# Side-chain requirements of a minibinder against ribosomal protein bS6

The surface covered by the binder ran across the β-sheet of small ribosomal subunit protein bS6 from *Candidatus* Karelsulcia muelleri, between an exposed strand edge and a lysine-rich loop. In the starting design, a 66-residue minibinder, the first strand paired with that edge while a helix lay against nonpolar side chains of the sheet. All structures and outcomes described here were computational predictions, and none was measured experimentally.

Target sequence: MDFKSACYETLIVISPTVSAEEKNKILYNVETFLKREGEILYIVNWGKKKLAYFINKKKYGLFYIFYCKILKTSVKKIAKQITQNENIIRFLIIKITKKSKYYLDERFNIILNKRNND

Starting design: DDDKLEFYDGAQGDTPPTGGPLTLPAPGPAADDPDAEPEVVRRRFTPDTDPAEVRRAILDALIAPQ

Predicted complex (target, then binder):
Amino acid sequence: MDFKSACYETLIVISPTVSAEEKNKILYNVETFLKREGEILYIVNWGKKKLAYFINKKKYGLFYIFYCKILKTSVKKIAKQITQNENIIRFLIIKITKKSKYYLDERFNIILNKRNND
Amino acid sequence: DDDKLEFYDGAQGDTPPTGGPLTLPAPGPAADDPDAEPEVVRRRFTPDTDPAEVRRAILDALIAPQ
């Protein structure tokens, strides 16, 4: 049996009406799901962004990006777990291929994004 | 294959499709009405599509222009 891992970018959009405590709980739960199935490489806080259309009557969302290396067989389970949180109003999980490995090897882009969110 | 496109795109309560066309909301008058259903377009991607292209298409449809 072949247990292969791959790199994934996991973007979540959190409802803008949650408290800071609720937001931190959501982030902790997502980190926990990801750490069970692999490792988190880094997390980017994109902050509050205006949506192009309303989602759940919200015009804004709190954007977070998790870059992780996880088992391929676990990704569907993680997507299901994210869907169960009603305060995550949108999510996207995209596999990072070998064509995009420079994105992970280009640590300066990650550091630059991290500086912008401090 | 490690180089093939793989993504999961979820709206609240939905599981995203795998390997098929992606349905994206389109800008329009419904974008300013919280009760209106947004117009949608279907974007087709192949298994060889660069994931950066998929990511850009989704983010462009999701985040309002600056």

Each variant was made from the current lead, meaning the best design up to that point. Substitutions always refer to the binder.

## The second strand and the flanking loops

The first variant, P25→L, replaced a second-strand proline that rested against target Y53. It scored above the starting design and became the current lead. Leucine kept the tyrosine contact, and binder P27 gained one with target A52. A residue better suited than proline to a strand may have helped seat this segment.

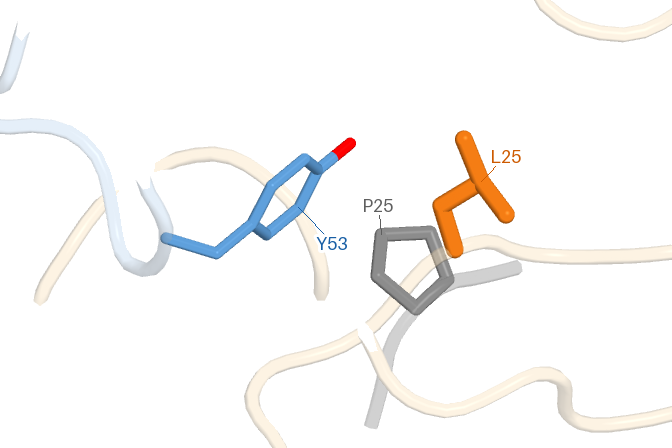
P25→L beside target Y53, with the old side chain in gray, the new one in orange and target residues in blue. Here and below, any dashes link polar atoms that lie close in one sampled model; the text follows the consensus of the predictions, so the two can differ.

K4→R altered a loop residue that only grazed target K95 and T97. The ranking was essentially unchanged, and lysine was retained. Arginine merely brushed target K95, consistent with a peripheral position.

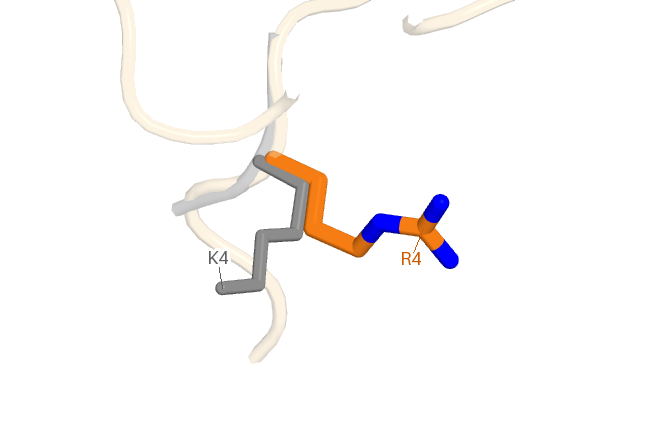
K4→R, with no target residue near enough to be drawn.

K4→Y/D50→W changed the same lysine together with an aspartate at the fringe of target K99 and S100. The pair was predicted to be severely damaging. The binder could no longer be placed reliably, so there were no contacts from which to assign blame to either aromatic residue.

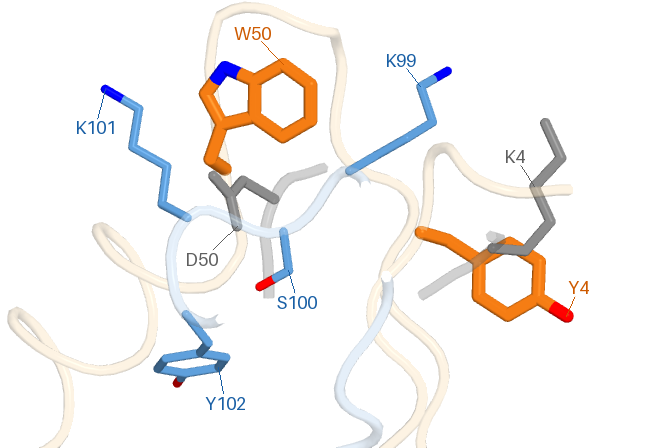
K4→Y/D50→W with target K99, S100, K101 and Y102.

In D32→L/P51→Q, the original aspartate formed a salt bridge with target K59, and the helix proline lightly touched target I94, K95, T97 and S100. This variant ranked lower than the current lead. Glutamine packed against target I94 and K95, but leucine only skimmed target F54. Losing the charge pair may have outweighed the added packing.

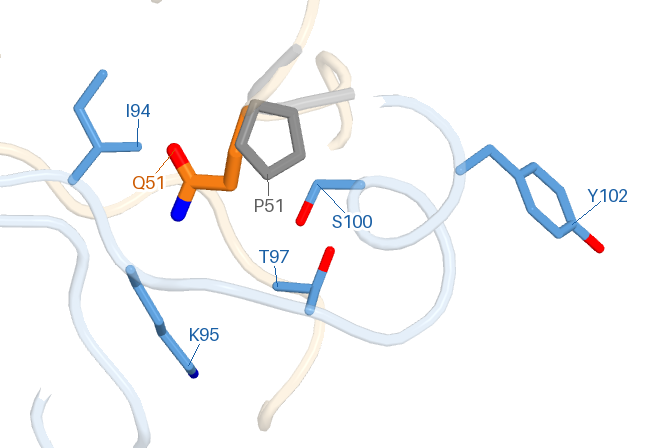
P51→Q with target I94, K95, T97, S100 and Y102.

## The paired strand and the rim of the interface

F7→E/D9→V replaced two first-strand residues, one packed against target I94 and the other salt-bridged to target R90. It was predicted to destabilize the complex. Neither new side chain made much contact, and binder E6 lost its hold on target Y8. The loss of nonpolar cover, of the salt bridge or of both could have been responsible.

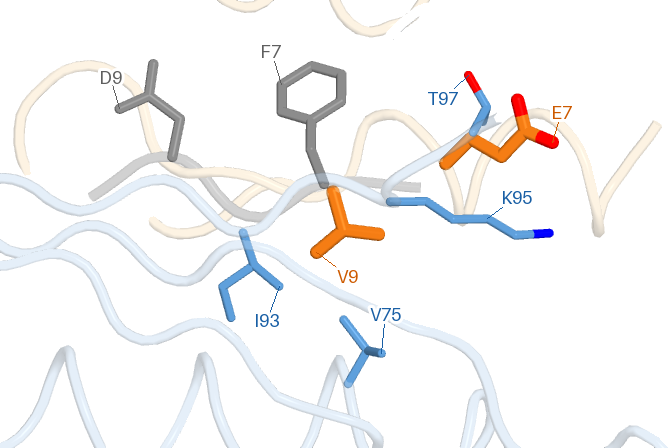
F7→E/D9→V with target V75, I93, K95 and T97, the old binder superimposed on the new pose.

P34→T/A61→L exchanged a proline lying on target F54 and an alanine in marginal contact with target A52 and Y53. The result scored below the current lead. Threonine found no lasting partner, leucine remained marginal, and binder L25 and P27 lost their contacts with the target loop. The rigid proline may have helped organize this region, although it was not tested separately.

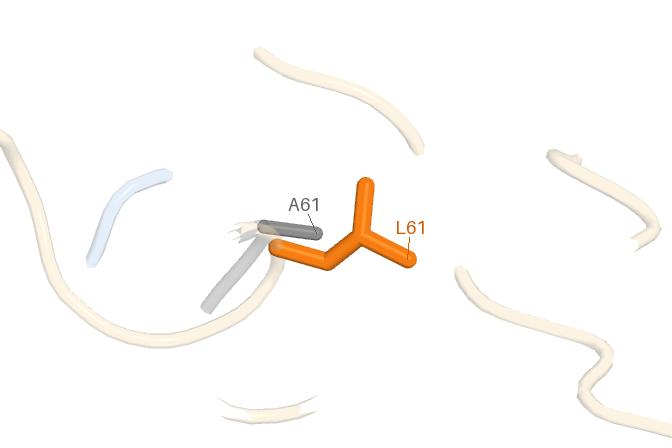
A61→L, with no target residue within drawing distance.

Y8→A/I63→F involved both sides of the site. Binder Y8 lay against target V75, K76, A79 and I93, and binder I63 against target K49 and F63. The variant ranked far lower and yielded no dependable binding arrangement. Removing the tyrosine ring plausibly left a gap, though crowding by phenylalanine could also have contributed.

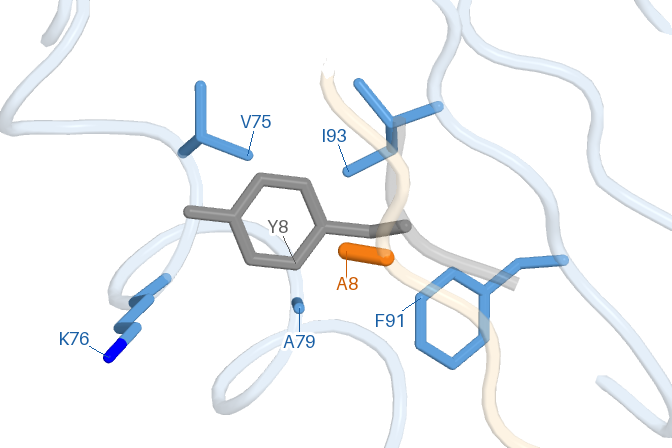
Y8→A with target V75, K76, A79, F91 and I93.

D3→E lengthened an acidic residue loosely associated with target K95 and T97 to K99. It was predicted to be tolerated, without benefit, and was not kept. Glutamate packed against target K98 and hydrogen-bonded to its backbone, but such contacts may be worth little near a flexible terminus.

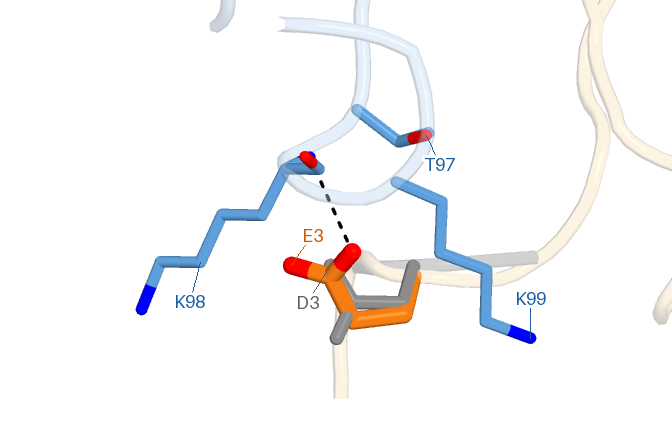
D3→E with target T97, K98 and K99.

F7→V reduced the side chain covering target I94. It scored level with the current lead, which stayed unchanged. Valine still reached that isoleucine, suggesting that the contact did not require an aromatic ring.

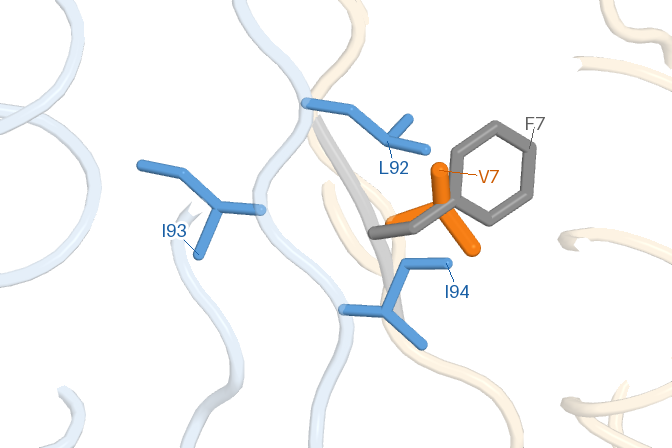
F7→V with target L92, I93 and I94.

E6→I/D33→E replaced a glutamate that hydrogen-bonded to target Y8 and held target K95 through both backbone pairing and a salt bridge; the aspartate scarcely reached target F54. The combination was predicted to be damaging. Isoleucine contacted target V75 instead, and binder D2 lost its salt bridge to target K72. Since position 33 remained peripheral, the lost polar network was the likelier cause.

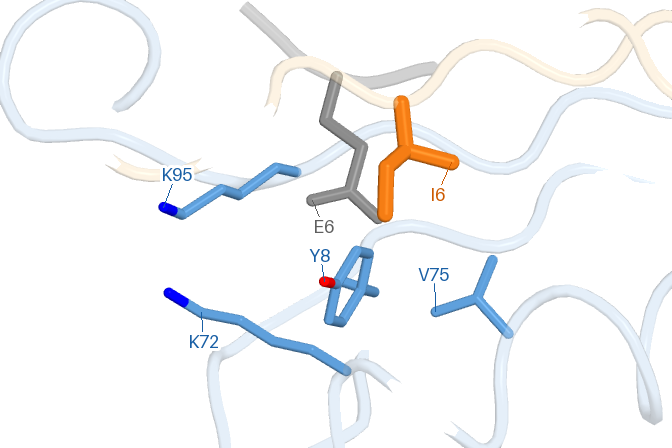
E6→I with target Y8, K72, V75 and K95.

## The strand end beside target R90 and F91

D9→Q removed the charge paired with target R90. The variant ranked about the same and was not carried forward. Glutamine settled against target L92, and new packing elsewhere, including binder Q12 against target E86, may have offset the missing salt bridge.

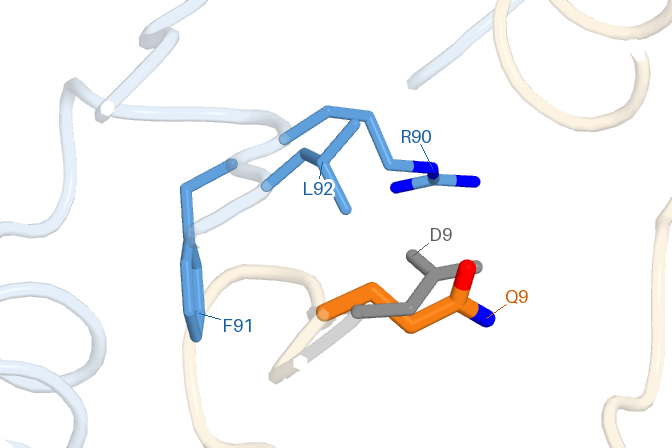
D9→Q with target R90, F91 and L92.

Y8→M/G10→V altered the tyrosine nestled against the target helix and a neighboring glycine, whose backbones paired with target I93 and F91, respectively. It scored below the current lead. Methionine touched target V75, A79 and F91, and valine touched target F91 and bonded through its backbone to target R90. However, both original pairings and the salt bridge of binder D9 disappeared, suggesting a poorer fit along the sheet edge.

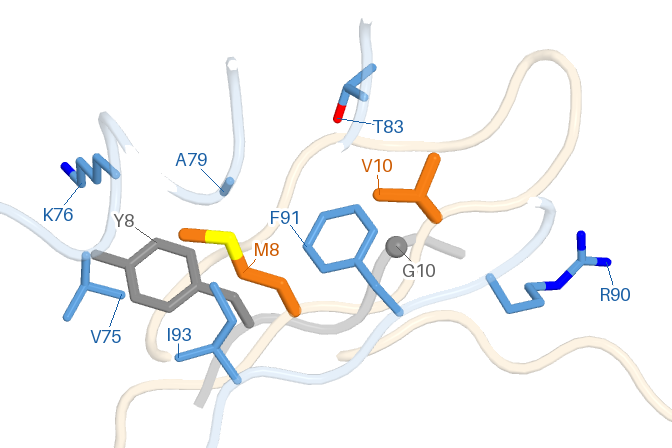
Y8→M/G10→V with target V75, K76, A79, R90, F91 and I93.

G10→S/A61→R changed the same glycine and the alanine bordering target A52 and Y53. It was predicted to stabilize the complex, and both substitutions entered the current lead. Serine preserved the backbone pairing and added hydrogen bonds to target R90 and the F91 backbone, whereas arginine hardly engaged the target. The contacts pointed to the small polar serine, but neither substitution was isolated.

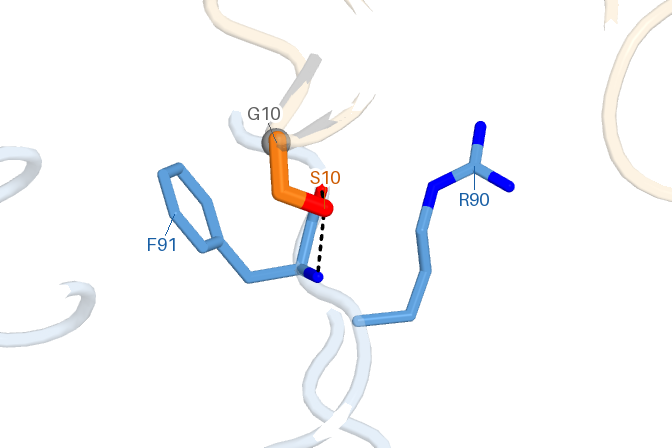
G10→S with target R90 and F91.

## The start of the binder helix

P51→S replaced a proline that by then rested on target S100. The effect was predicted to be neutral, so proline stayed. Serine touched target I94 and hydrogen-bonded to target S100 and the K95 backbone, perhaps only repaying the cost of removing those polar groups from water.

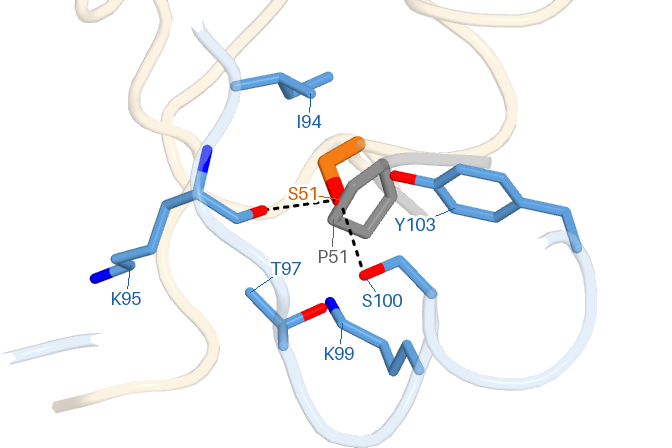
P51→S with target I94, K95, T97, K99, S100 and Y103.

F7→V/P51→W combined changes to the residues lying on target I94 and S100, respectively. It ranked higher and became the current lead. Valine maintained its contact, while tryptophan spread across target E9, I94, I96, L104 and I110. Because valine alone had been neutral earlier, burial of this largely nonpolar patch by the indole ring was a likely explanation, possibly in cooperation with valine.

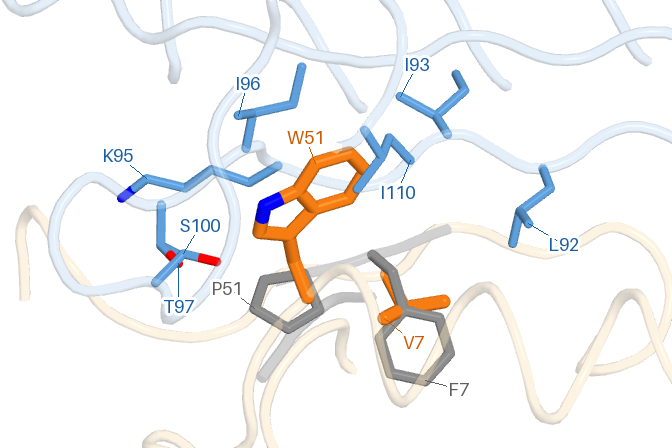
F7→V/P51→W with target L92, I93, K95, I96, T97, S100 and I110.

## An outlying loop and the nonpolar contacts

P17→F changed a loop residue with no persistent target contact. It was predicted to be advantageous and was adopted. Phenylalanine likewise had no stable partner. Elsewhere, the backbones of binder D1 and K4 gained hydrogen bonds to target K95 while other interactions were lost, so the contacts offered no clear explanation.

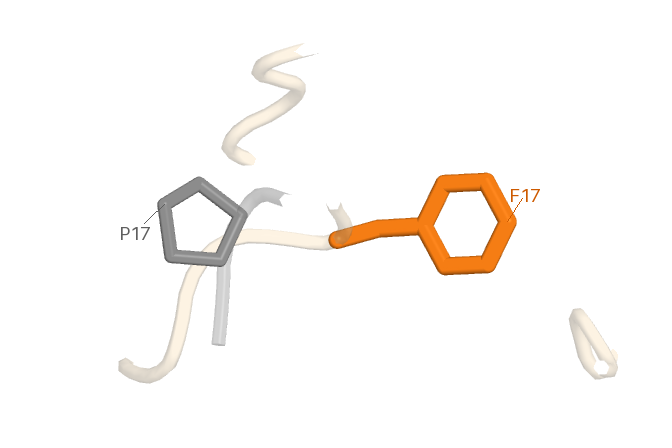
P17→F, with no target residue close enough to be shown.

I63→W enlarged a residue set against target W46, K49 and F63. It was predicted to destabilize the complex. Tryptophan kept the same partners, but adjacent binder L62 lost contact with target Y53, suggesting that the extra bulk disturbed the end of the helix.

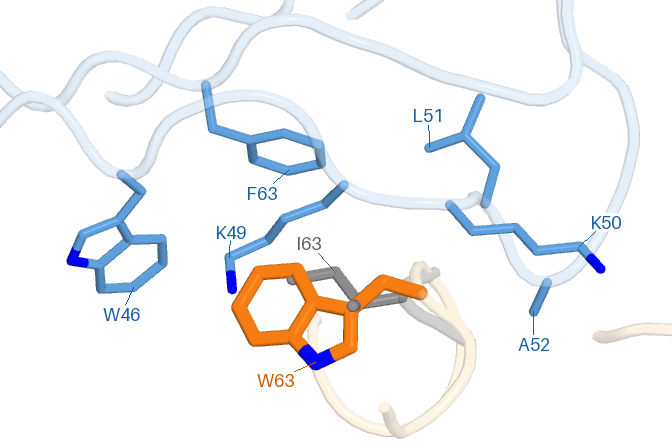
I63→W with target W46, K49, K50, L51, A52 and F63.

V7→F restored the original residue where valine covered target I94. The reversion scored below the current lead. Phenylalanine reached target L92 and I94, but binder Y8, W51 and R55 lost packing against target I93, E9 and I94, respectively. The ring, equivalent to valine earlier, may have competed for space once tryptophan occupied position 51.

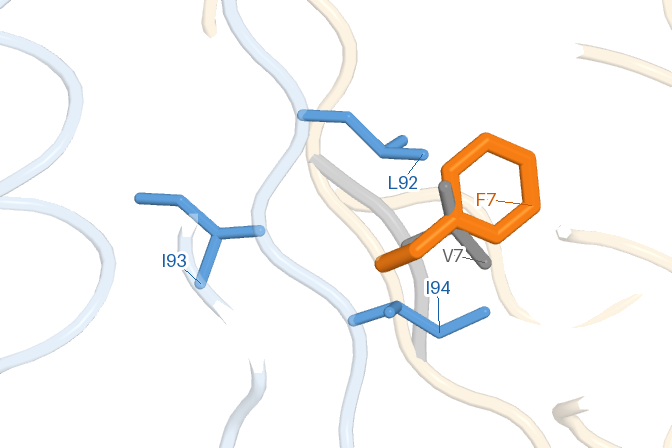
V7→F with target L92, I93 and I94.

Y8→W enlarged the aromatic residue facing target V75, K76, A79 and I93. It ranked alongside the current lead, and tyrosine was kept. Tryptophan preserved the backbone pairing and all of those partners except A79, suggesting that either large ring suited the site.

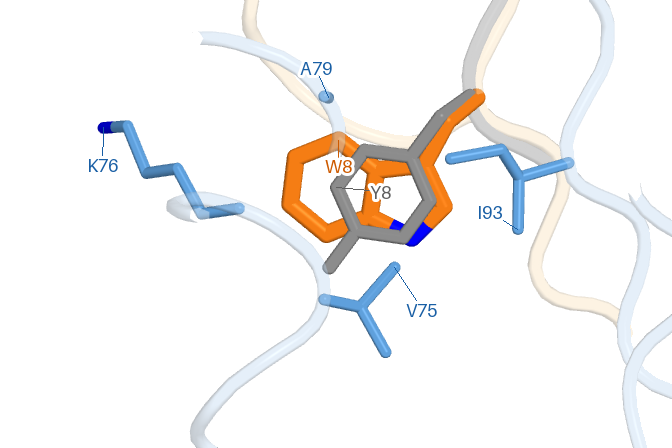
Y8→W with target V75, K76, A79 and I93.

## The interface as a whole

The best design was the lead established by P17→F. It carried F7→V/G10→S/P17→F/P25→L/P51→W/A61→R, ranked far higher than the starting design and had a confidently predicted interface.

Final design: DDDKLEVYDSAQGDTPFTGGPLTLLAPGPAADDPDAEPEVVRRRFTPDTDWAEVRRAILDRLIAPQ

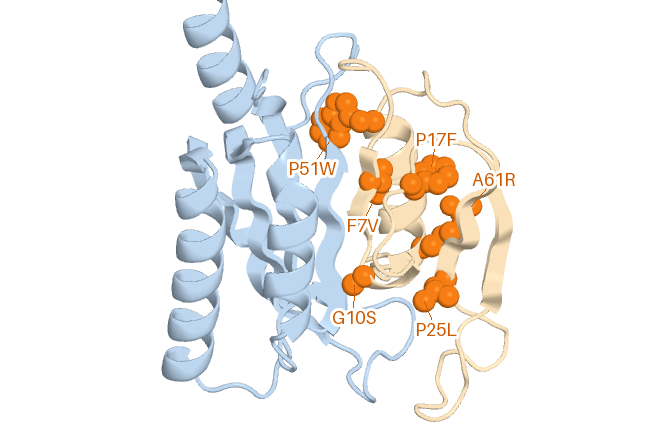
The final complex, with the target in pale blue, the binder in pale orange and side chains that differ from the start as orange spheres.

The predictions favored a binder whose backbone paired with target F91, I93 and K95. Along that segment, they favored glutamate at position 6 for target Y8 and K95, a compact nonpolar residue at 7, and a large aromatic at 8 against the target helix. Position 9 accepted aspartate or glutamine, and a small hydrogen-bonding residue appeared to suit position 10.

Across the sheet, the preferred design placed tryptophan at 51 on the patch around target I94, I96 and L104, paired binder R55 with target E9, and supplied aliphatic packing through binder I58, L59, L62 and I63. At the lysine-rich loop, binder L25 and P34 covered target Y53 and F54, while binder D32 and D35 met target K59 and K57.

The predictions disfavored tryptophan at 63, and phenylalanine at 7 once tryptophan occupied 51. With less certainty, because the evidence came from paired substitutions, they also argued against removing the ring at 8, placing a charge at 7, replacing the acids at 6, 9 or 32 with nonpolar residues, giving up the proline at 34, and introducing aromatics at 4 and 50 together.